Interface edits in a minibinder against a DUF1579 domain-containing protein

The target is a DUF1579 domain-containing protein with the sequence: MGNDKRFESLARLVGSWKTTITMHREDGATGDVSHATDVYSWSANRKFLHHDVDADMGGQRHQSFEVIALNPSGEGFVSRSYDPDGSFSDYSCWFEGPAWNIEGAYLRFSGQFSESGDVLSGQWEQLTEAGHWQPFMKVMLRRNADEA

The starting design is a 72-residue minibinder: GDEELEELIEELKRELKELVREIEEKGEETEEDRKKIAKQLKKLFKAMREYYKKNNLASYEELKVKFLQVPI

Computed backbone of the complex, before any changes:
Amino acid sequence: MGNDKRFESLARLVGSWKTTITMHREDGATGDVSHATDVYSWSANRKFLHHDVDADMGGQRHQSFEVIALNPSGEGFVSRSYDPDGSFSDYSCWFEGPAWNIEGAYLRFSGQFSESGDVLSGQWEQLTEAGHWQPFMKVMLRRNADEA
Amino acid sequence: GDEELEELIEELKRELKELVREIEEKGEETEEDRKKIAKQLKKLFKAMREYYKKNNLASYEELKVKFLQVPI
Repeated sequence: MGNDKRFESLARLVGSWKTTITMHREDGATGDVSHATDVYSWSANRKFLHHDVDADMGGQRHQSFEVIALNPSGEGFVSRSYDPDGSFSDYSCWFEGPAWNIEGAYLRFSGQFSESGDVLSGQWEQLTEAGHWQPFMKVMLRRNADEA
Repeated sequence: GDEELEELIEELKRELKELVREIEEKGEETEEDRKKIAKQLKKLFKAMREYYKKNNLASYEELKVKFLQVPI
């Protein structure tokens, strides 16, 4: 099975998603709920998966663009996520059954697809000052129902 | 908001990204490297907390998302 089949496994992400973002507050209170649009689409040559983020958090707009590709040194994928100022962060990404995992130097995500594949739920963790991982943000991506 | 604090936060972000890139280029992350990242994060979070307090923002955690460039 060639690299095209490995790359095609990213099809689980392809589409437009309405995203709910819930923060974990440090004081233990229920955090604010925010919203985003997440769009995953194939590049024309089908060697990259594009991920466009457009979020409204606390009245401020956050946008980023992520490119996902096969990991050249192993299984899974690598990605680079850009902010509008041109700065970026790099991640490793991989599936484990229904799980979708993303890991960077100080941020990581663990999430799971629903049985239908129409919901992806998970949480982001950050590396703390003490060197431990702490949850700080939950996300729920629901595939755009309007096409139904 | 406070332009001086925003500039400090952006500088601390650049330093964090440079530190991460240096670790990635050597190809091996050690326990000392993780401690260096944690120390840099401490500086960044301190500046972000000051920014949050001075600007009376709605949520500190949402400020973290803004400055840490969390992909969603």

All structures and outcomes described here come from comparing computed predictions, and none has been measured.

The first trial combines Lys66Glu and Leu68Asn, which are predicted to make the design bind worse than its parent, the best design so far. In the binder's third helix, Glu66 gives up the packing against target His62. Asn68 stays against target Leu107 and adds a hydrogen bond to target Gln126, but this may not compensate for the lost nonpolar surface. The starting design remains the parent.

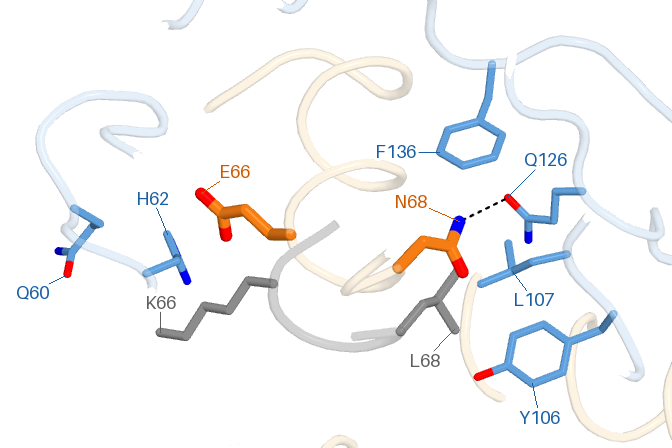
Leu68Asn and Lys66Glu, with old side chains in gray, new ones in orange, and target residues, including His62, Leu107 and Gln126, in blue. Only one of the repeated predictions is pictured each time, with dashes for its possible hydrogen bonds; only those that persist from model to model count as bonds in the text.

The second trial introduces Glu61Lys and Val70Ile, and the computed verdict is that they destabilize binding. Residue 61, in the third helix, moves from target Met23 to Asp32. In the binder's C-terminal loop, Ile70 retains target Trp124, Phe136 and Met137 but loses Leu107, so even an extra methyl group may disturb the fit. Neither edit is kept.

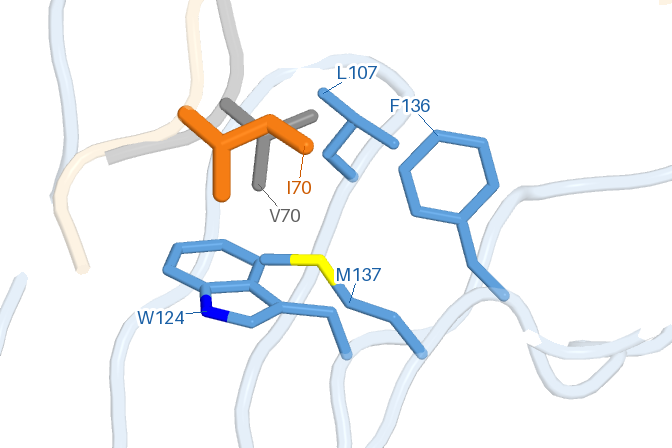
Val70Ile with target Leu107, Trp124, Phe136 and Met137.

With Lys42Ile and Val65Ala, the third trial gives what is expected to be a far poorer binder than the parent. In the parent, Lys42 rests against target Glu129, and Val65 against target Met23 and Met57. Alanine would cover these methionines less fully, and isoleucine cannot complement an acid, but the variant has no reliable pose to support either explanation. It is discarded.

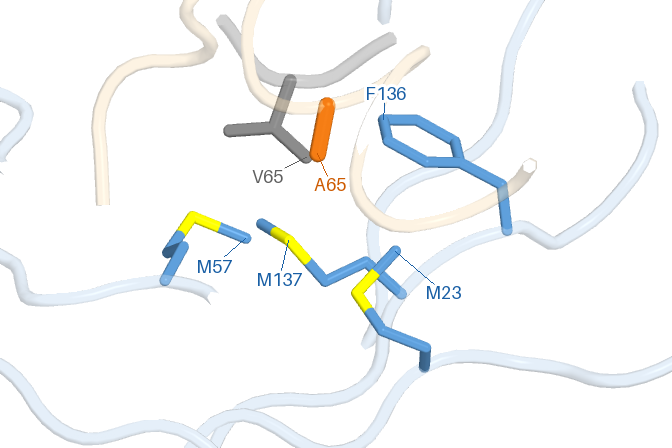
Val65Ala with target Met23, Met57, Phe136 and Met137.

In the fourth trial, Leu16Ala and Lys17Leu make predicted binding worse and are dropped. In the parent's first helix, Leu16 lies against target Tyr106, while Lys17 hydrogen-bonds to target Ser89 and the Phe88 backbone. The variant's placement is uncertain, although alanine offers less surface and a leucine side chain cannot form those bonds.

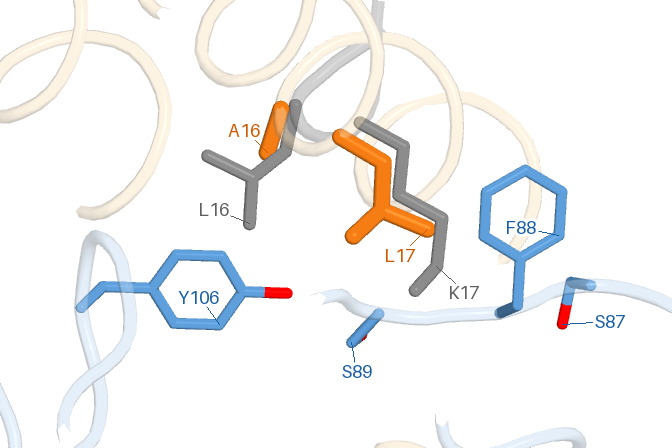
Lys17Leu and Leu16Ala, laid onto the parent's pose, with target Ser87, Phe88, Ser89 and Tyr106.

The fifth trial brings Ala58Tyr and Lys64Met, a pair modelled as destabilizing for binding. Loop residue 58, which only grazes target Arg25 as alanine, finds no lasting partner as tyrosine. Met64 trades a salt bridge to target Glu26 and a hydrogen bond to target Gln126 for packing against target Phe136, suggesting that a polar tip is useful here. The parent stands.

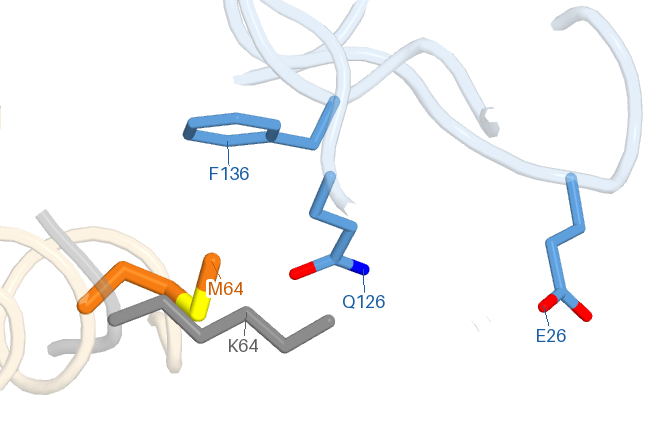
Lys64Met with target Glu26, Gln126 and Phe136.

Phe45Tyr and Lys64Gln, in the sixth trial, yield a better predicted binder than the parent. In the second helix, Phe45 simply leans on target Gln126, whereas Tyr45 hydrogen-bonds to that residue and the target's Leu127 backbone and lies against its Thr128. Gln64 gives up the salt bridge to target Glu26 but preserves the bond to Gln126. The new hydroxyl plausibly helps, though the edits are not tested separately. Both are carried forward.

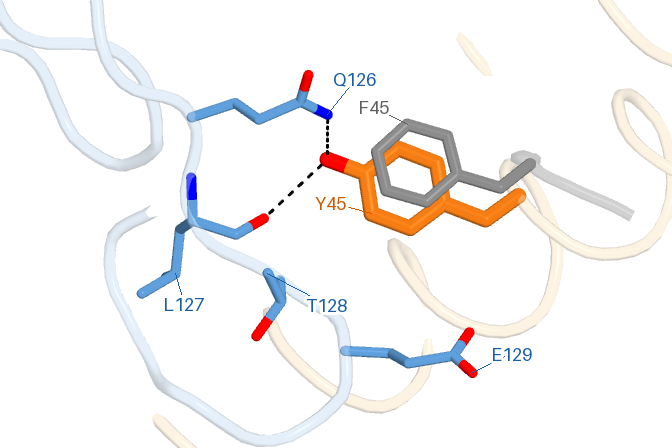
Phe45Tyr with target Gln126, Leu127, Thr128 and Glu129.

The seventh trial's edits, Val70Met and Pro71His, are predicted to weaken binding relative to this new parent. Met70 loses target Trp124 and gains a backbone hydrogen bond to target Ser81, while His71 adds a hydrogen bond to target Glu66. The compact shape of valine or the rigidity of proline may matter more than these additions. Neither edit is retained.

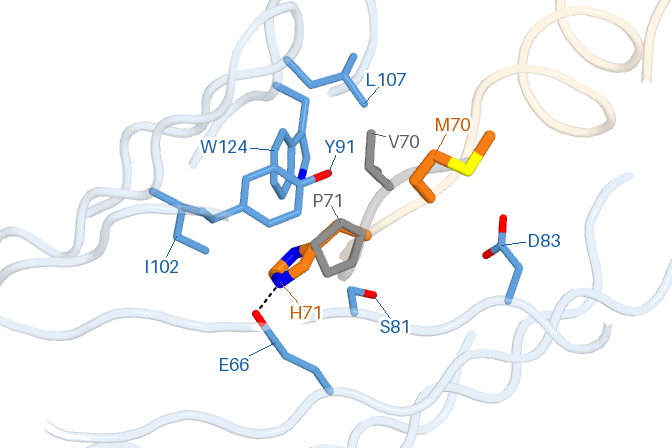
Pro71His and Val70Met with target Glu66, Ser81, Tyr91 and Trp124.

For Ala38Asn and Ile72Asn, the eighth trial, the computed effect on binding is strongly destabilizing, and the pair is set aside. The parent's Ala38 hardly reaches target Glu129, but its terminal Ile72 nestles against target Thr19, Ile21, Asp38 and Val53. An amide probably suits that partly hydrophobic patch poorly, though no dependable pose emerges.

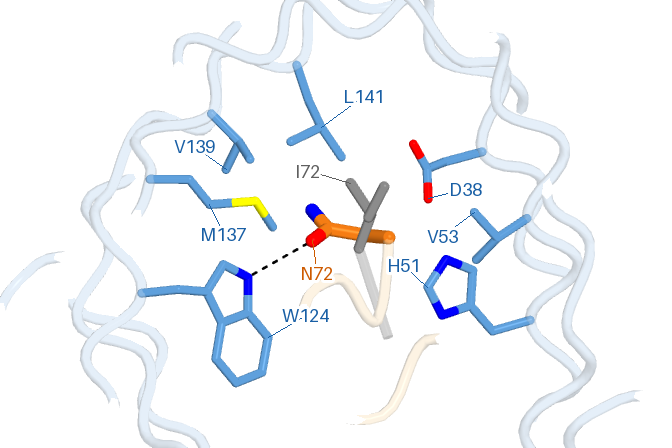
Ile72Asn with target Asp38, His51, Val53 and Trp124.

With Arg21Ile and Lys66Gln, the ninth trial is expected to give a poorer binder, so the parent stays. Residue 21 still lies against target Phe88, and residue 66 still only brushes target Gln60 and His62, which explains little. Elsewhere, binder Glu61 loses its salt bridge to target Arg25, and binder Ile72 loses target Thr19 and Asp38.

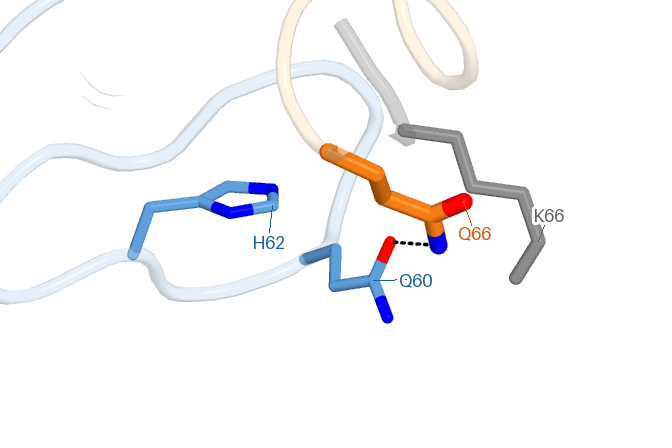
Lys66Gln with target Gln60 and His62.

In the tenth trial, Lys42His and Arg49Tyr make modelled binding far worse. Both positions lie in the second helix and meet target Glu129 in the parent. His42 keeps that contact and adds a hydrogen bond, but Tyr49 forfeits the salt bridge and finds no replacement. Removing positive charge beside this acid is a plausible cause. Both edits are dropped.

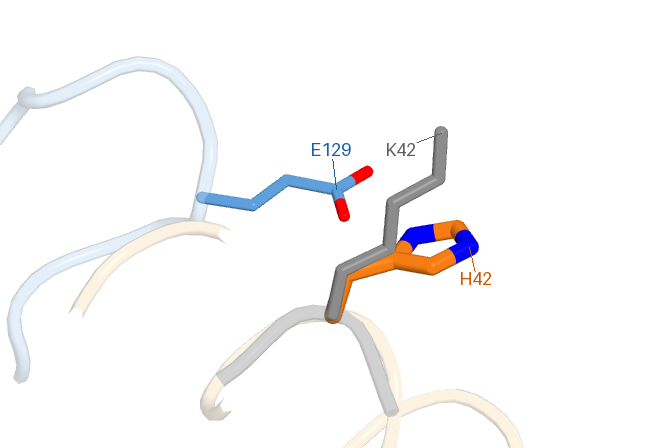
Lys42His with target Glu129.

The eleventh trial pairs Leu41Trp with Arg49Leu, and the prediction is a large destabilization of binding. The parent's Leu41 fits against target Tyr106 and Leu127, where tryptophan may be too bulky, and Leu49 cannot form the salt bridge to target Glu129. Without a trustworthy pose these remain inferences. The parent is unchanged.

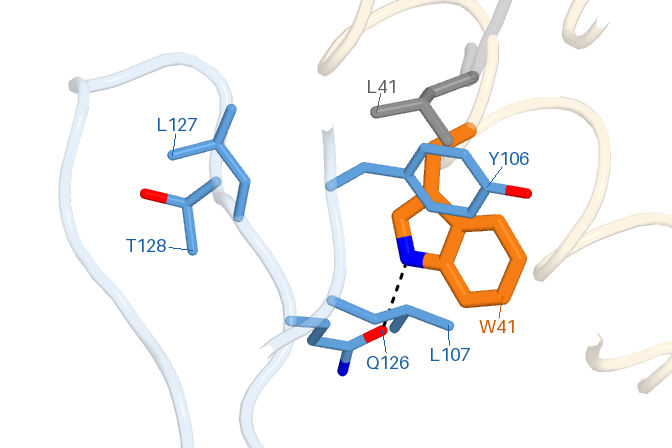
Leu41Trp with target Tyr106, Leu107, Gln126 and Leu127.

Tyr45Lys and Gln69Arg, in the twelfth trial, produce a far poorer predicted binder and are not kept. Lys45 still bonds to target Gln126 but loses the target's Leu127 backbone and Thr128. In the terminal loop, Arg69 exchanges a hydrogen bond to target His62 for bonds to target Ser64 and Ser81 and a salt bridge to target Asp83. These may not repay the loss of tyrosine or the cost of stripping water from arginine.

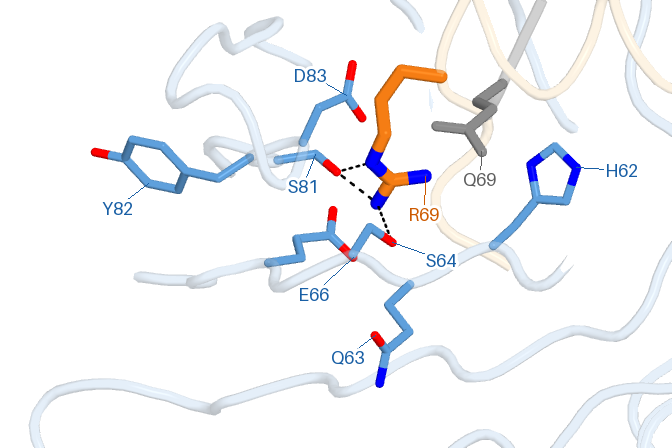
Gln69Arg with target His62, Ser64, Ser81 and Asp83.

In the thirteenth trial, Glu61Asp and Pro71Ser are computed to make the design bind worse. The shorter Asp61 keeps target Met23 but no longer reaches Arg25. Ser71 only skims target His51 and Trp124, whereas proline sits against target Ser81, Tyr91 and Trp124, probably because its ring suits aromatic surfaces. Either loss could matter, and the parent is retained.

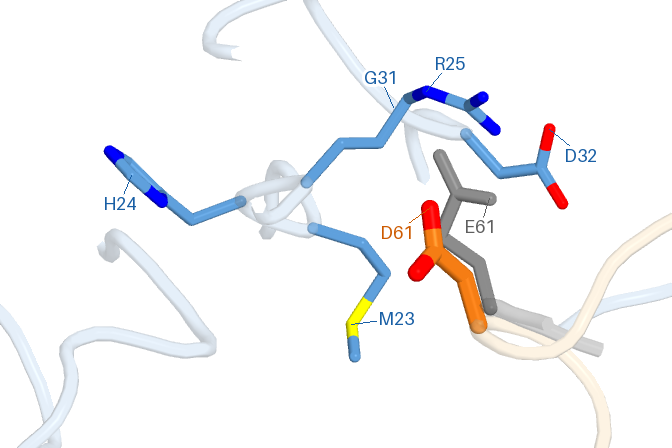
Glu61Asp with target Met23, His24, Arg25 and Asp32.

The fourteenth trial combines Tyr45Lys and Arg49Asn, with a predicted destabilizing effect on binding. Lys45 now forms a salt bridge to target Glu26 and abandons the target strand from Gln126 to Thr128, while Asn49 loses target Glu129. The new ion pair apparently cannot replace the hold on this stretch, and the edits are discarded.

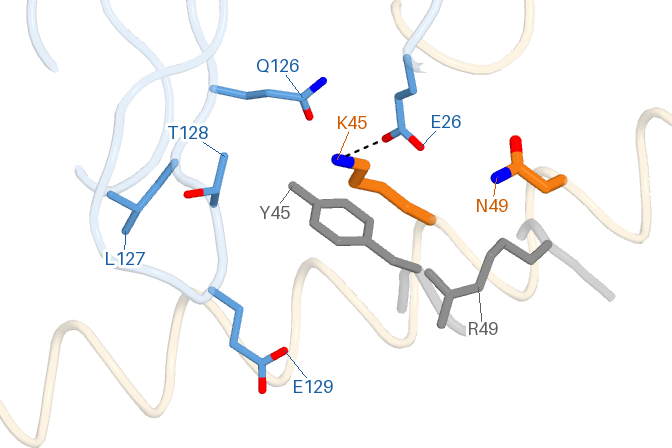
Tyr45Lys and Arg49Asn with target Glu26, Gln126, Leu127, Thr128 and Glu129.

With Arg49Phe and Val70Asp, the fifteenth trial gives a design expected to bind far more poorly than the parent, which stands. The variant cannot be placed with confidence. Phenylalanine would remove the salt bridge to target Glu129, and aspartate would put a charge where valine meets target Leu107 and Trp124, so both edits could contribute.

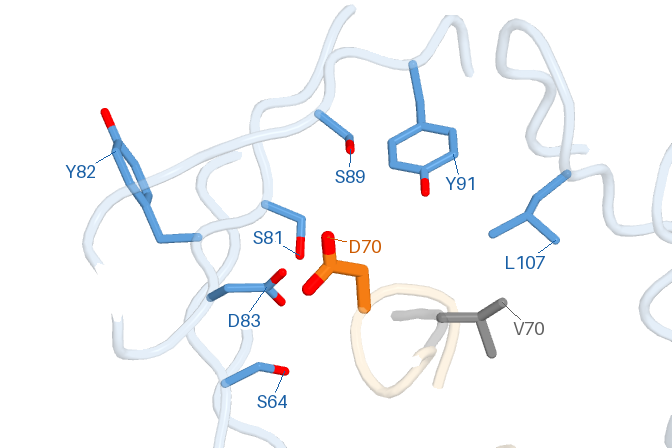
Val70Asp with target Ser81, Asp83, Tyr91 and Leu107.

In the sixteenth trial, Glu24Gln and Ala38Val make predicted binding better. In the first helix, Glu24 lies near the like charge of target Asp90, whereas neutral Gln24 hydrogen-bonds to that residue's backbone. In the second helix, Val38 settles against target Glu129, which alanine scarcely reaches. Relieved repulsion and fuller packing may both help, and both edits pass into the parent.

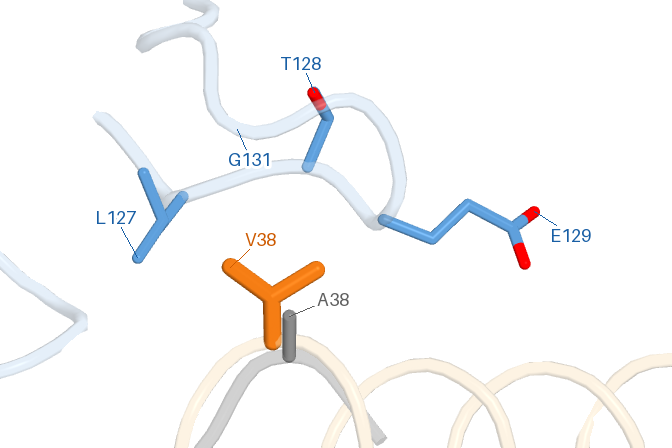
Ala38Val with target Leu127, Thr128, Glu129 and Gly131.

The seventeenth trial introduces Leu41Phe and Glu61Asn, modelled as severely destabilizing for binding. No reliable pose is found. An aromatic ring may crowd target Tyr106 and Leu127 where leucine fits, and the shorter asparagine may lose glutamate's packing against target Met23 and Arg25. Neither edit is adopted.

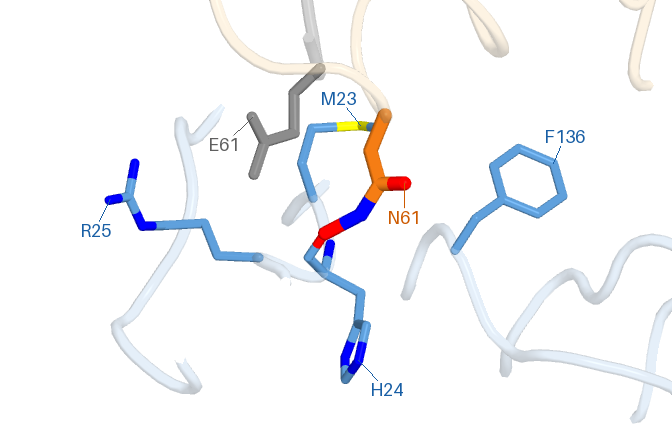
Glu61Asn with target Met23, His24, Arg25 and Phe136.

Val20Trp and Leu41Trp, in the eighteenth trial, give a far poorer predicted binder and are rejected. Trp20 leaves target Tyr106 and spreads over target Asp90 and Glu103 to Ala105, while Trp41 adds a hydrogen bond to the target's Leu127 backbone. However, the binder shifts, separating its Lys17 from target Asp83 and Ser87 and its Arg21 from target Phe88. The large rings seem to fit only by displacing it.

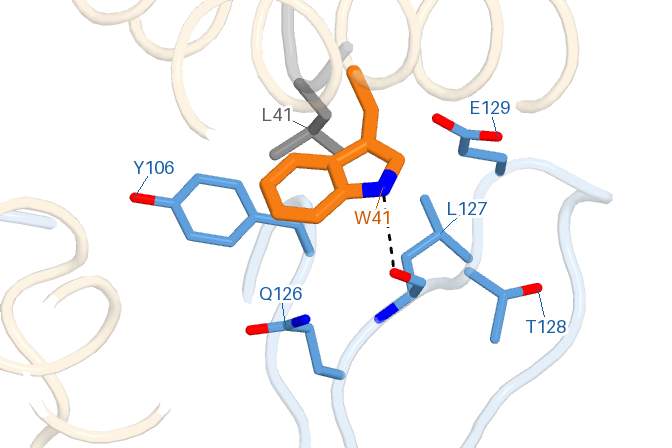
Leu41Trp with target Tyr106, Gln126, Leu127 and Glu129.

In the nineteenth trial, Phe67Tyr and Gln69Gly are predicted to make the design bind better, and both are kept. Neither aromatic residue at 67 has a persistent target contact. Gly69 gives up packing against target Asp83 and a hydrogen bond to the target's Gln63 backbone, so the local contacts do not explain the gain. Glycine may let the loop and helices resettle: binder Lys13 gains salt bridges to target Asp83 and Asp85, and binder Val38 reaches target Leu127, although binder Pro71 loses its backbone bond to target Trp124.

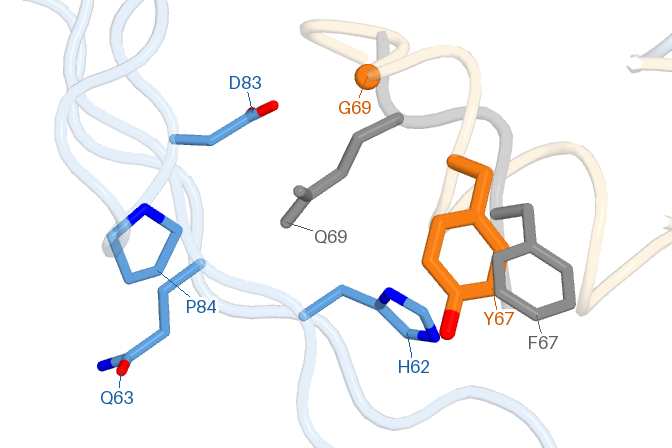
Gln69Gly and Phe67Tyr with target His62, Gln63, Asp83 and Pro84.

The best design overall thus carries Glu24Gln, Ala38Val, Phe45Tyr, Lys64Gln, Phe67Tyr and Gln69Gly. It is predicted to bind far better than the starting design, with a confidently modelled interface.

Its sequence is: GDEELEELIEELKRELKELVREIQEKGEETEEDRKKIVKQLKKLYKAMREYYKKNNLASYEELQVKYLGVPI

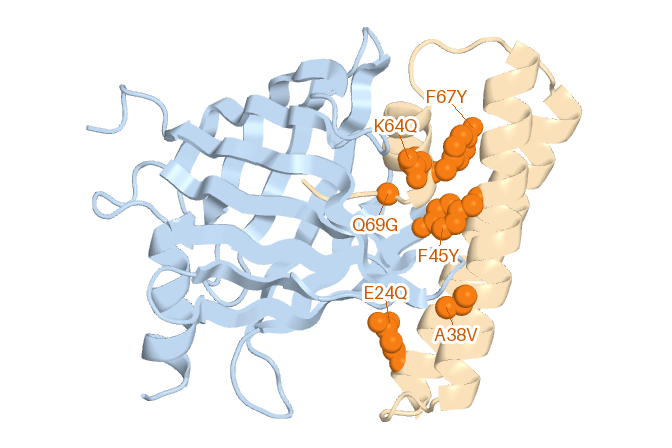
The final complex, with the target in pale blue, the binder in pale orange and side chains that differ from the start as orange spheres.

Because the edits come in pairs, preferences at single positions are inferred. The predictions favor a binder anchored by nonpolar side chains of moderate size: Leu16, Val20 and Leu41 around target Tyr106, Val38 against target Leu127, Val65 on target Met23 and Met57, and Leu68 on target Leu107. In the terminal loop, they favor Val70 and Pro71 against target Trp124 and Ile72 against target Ile21 and Val53, preceded by glycine at 69.

Around these anchors, the favored polar groups complement the target's acids and backbone. Binder Lys13 and Lys17 face the acidic patch of target Asp83 and Asp85, binder Lys42 and Arg49 meet target Glu129, and a neutral amide at 24 suits target Asp90. Tyrosine at 45 and glutamine at 64 hydrogen-bond to target Gln126, while the long side chains of binder Glu61 and Lys66 reach target Met23 and His62, respectively. The predictions disfavor aromatic bulk at 41, replacement of Tyr45 or Arg49, and smaller or polar residues at the nonpolar anchors, even when the substitute offers a new hydrogen bond.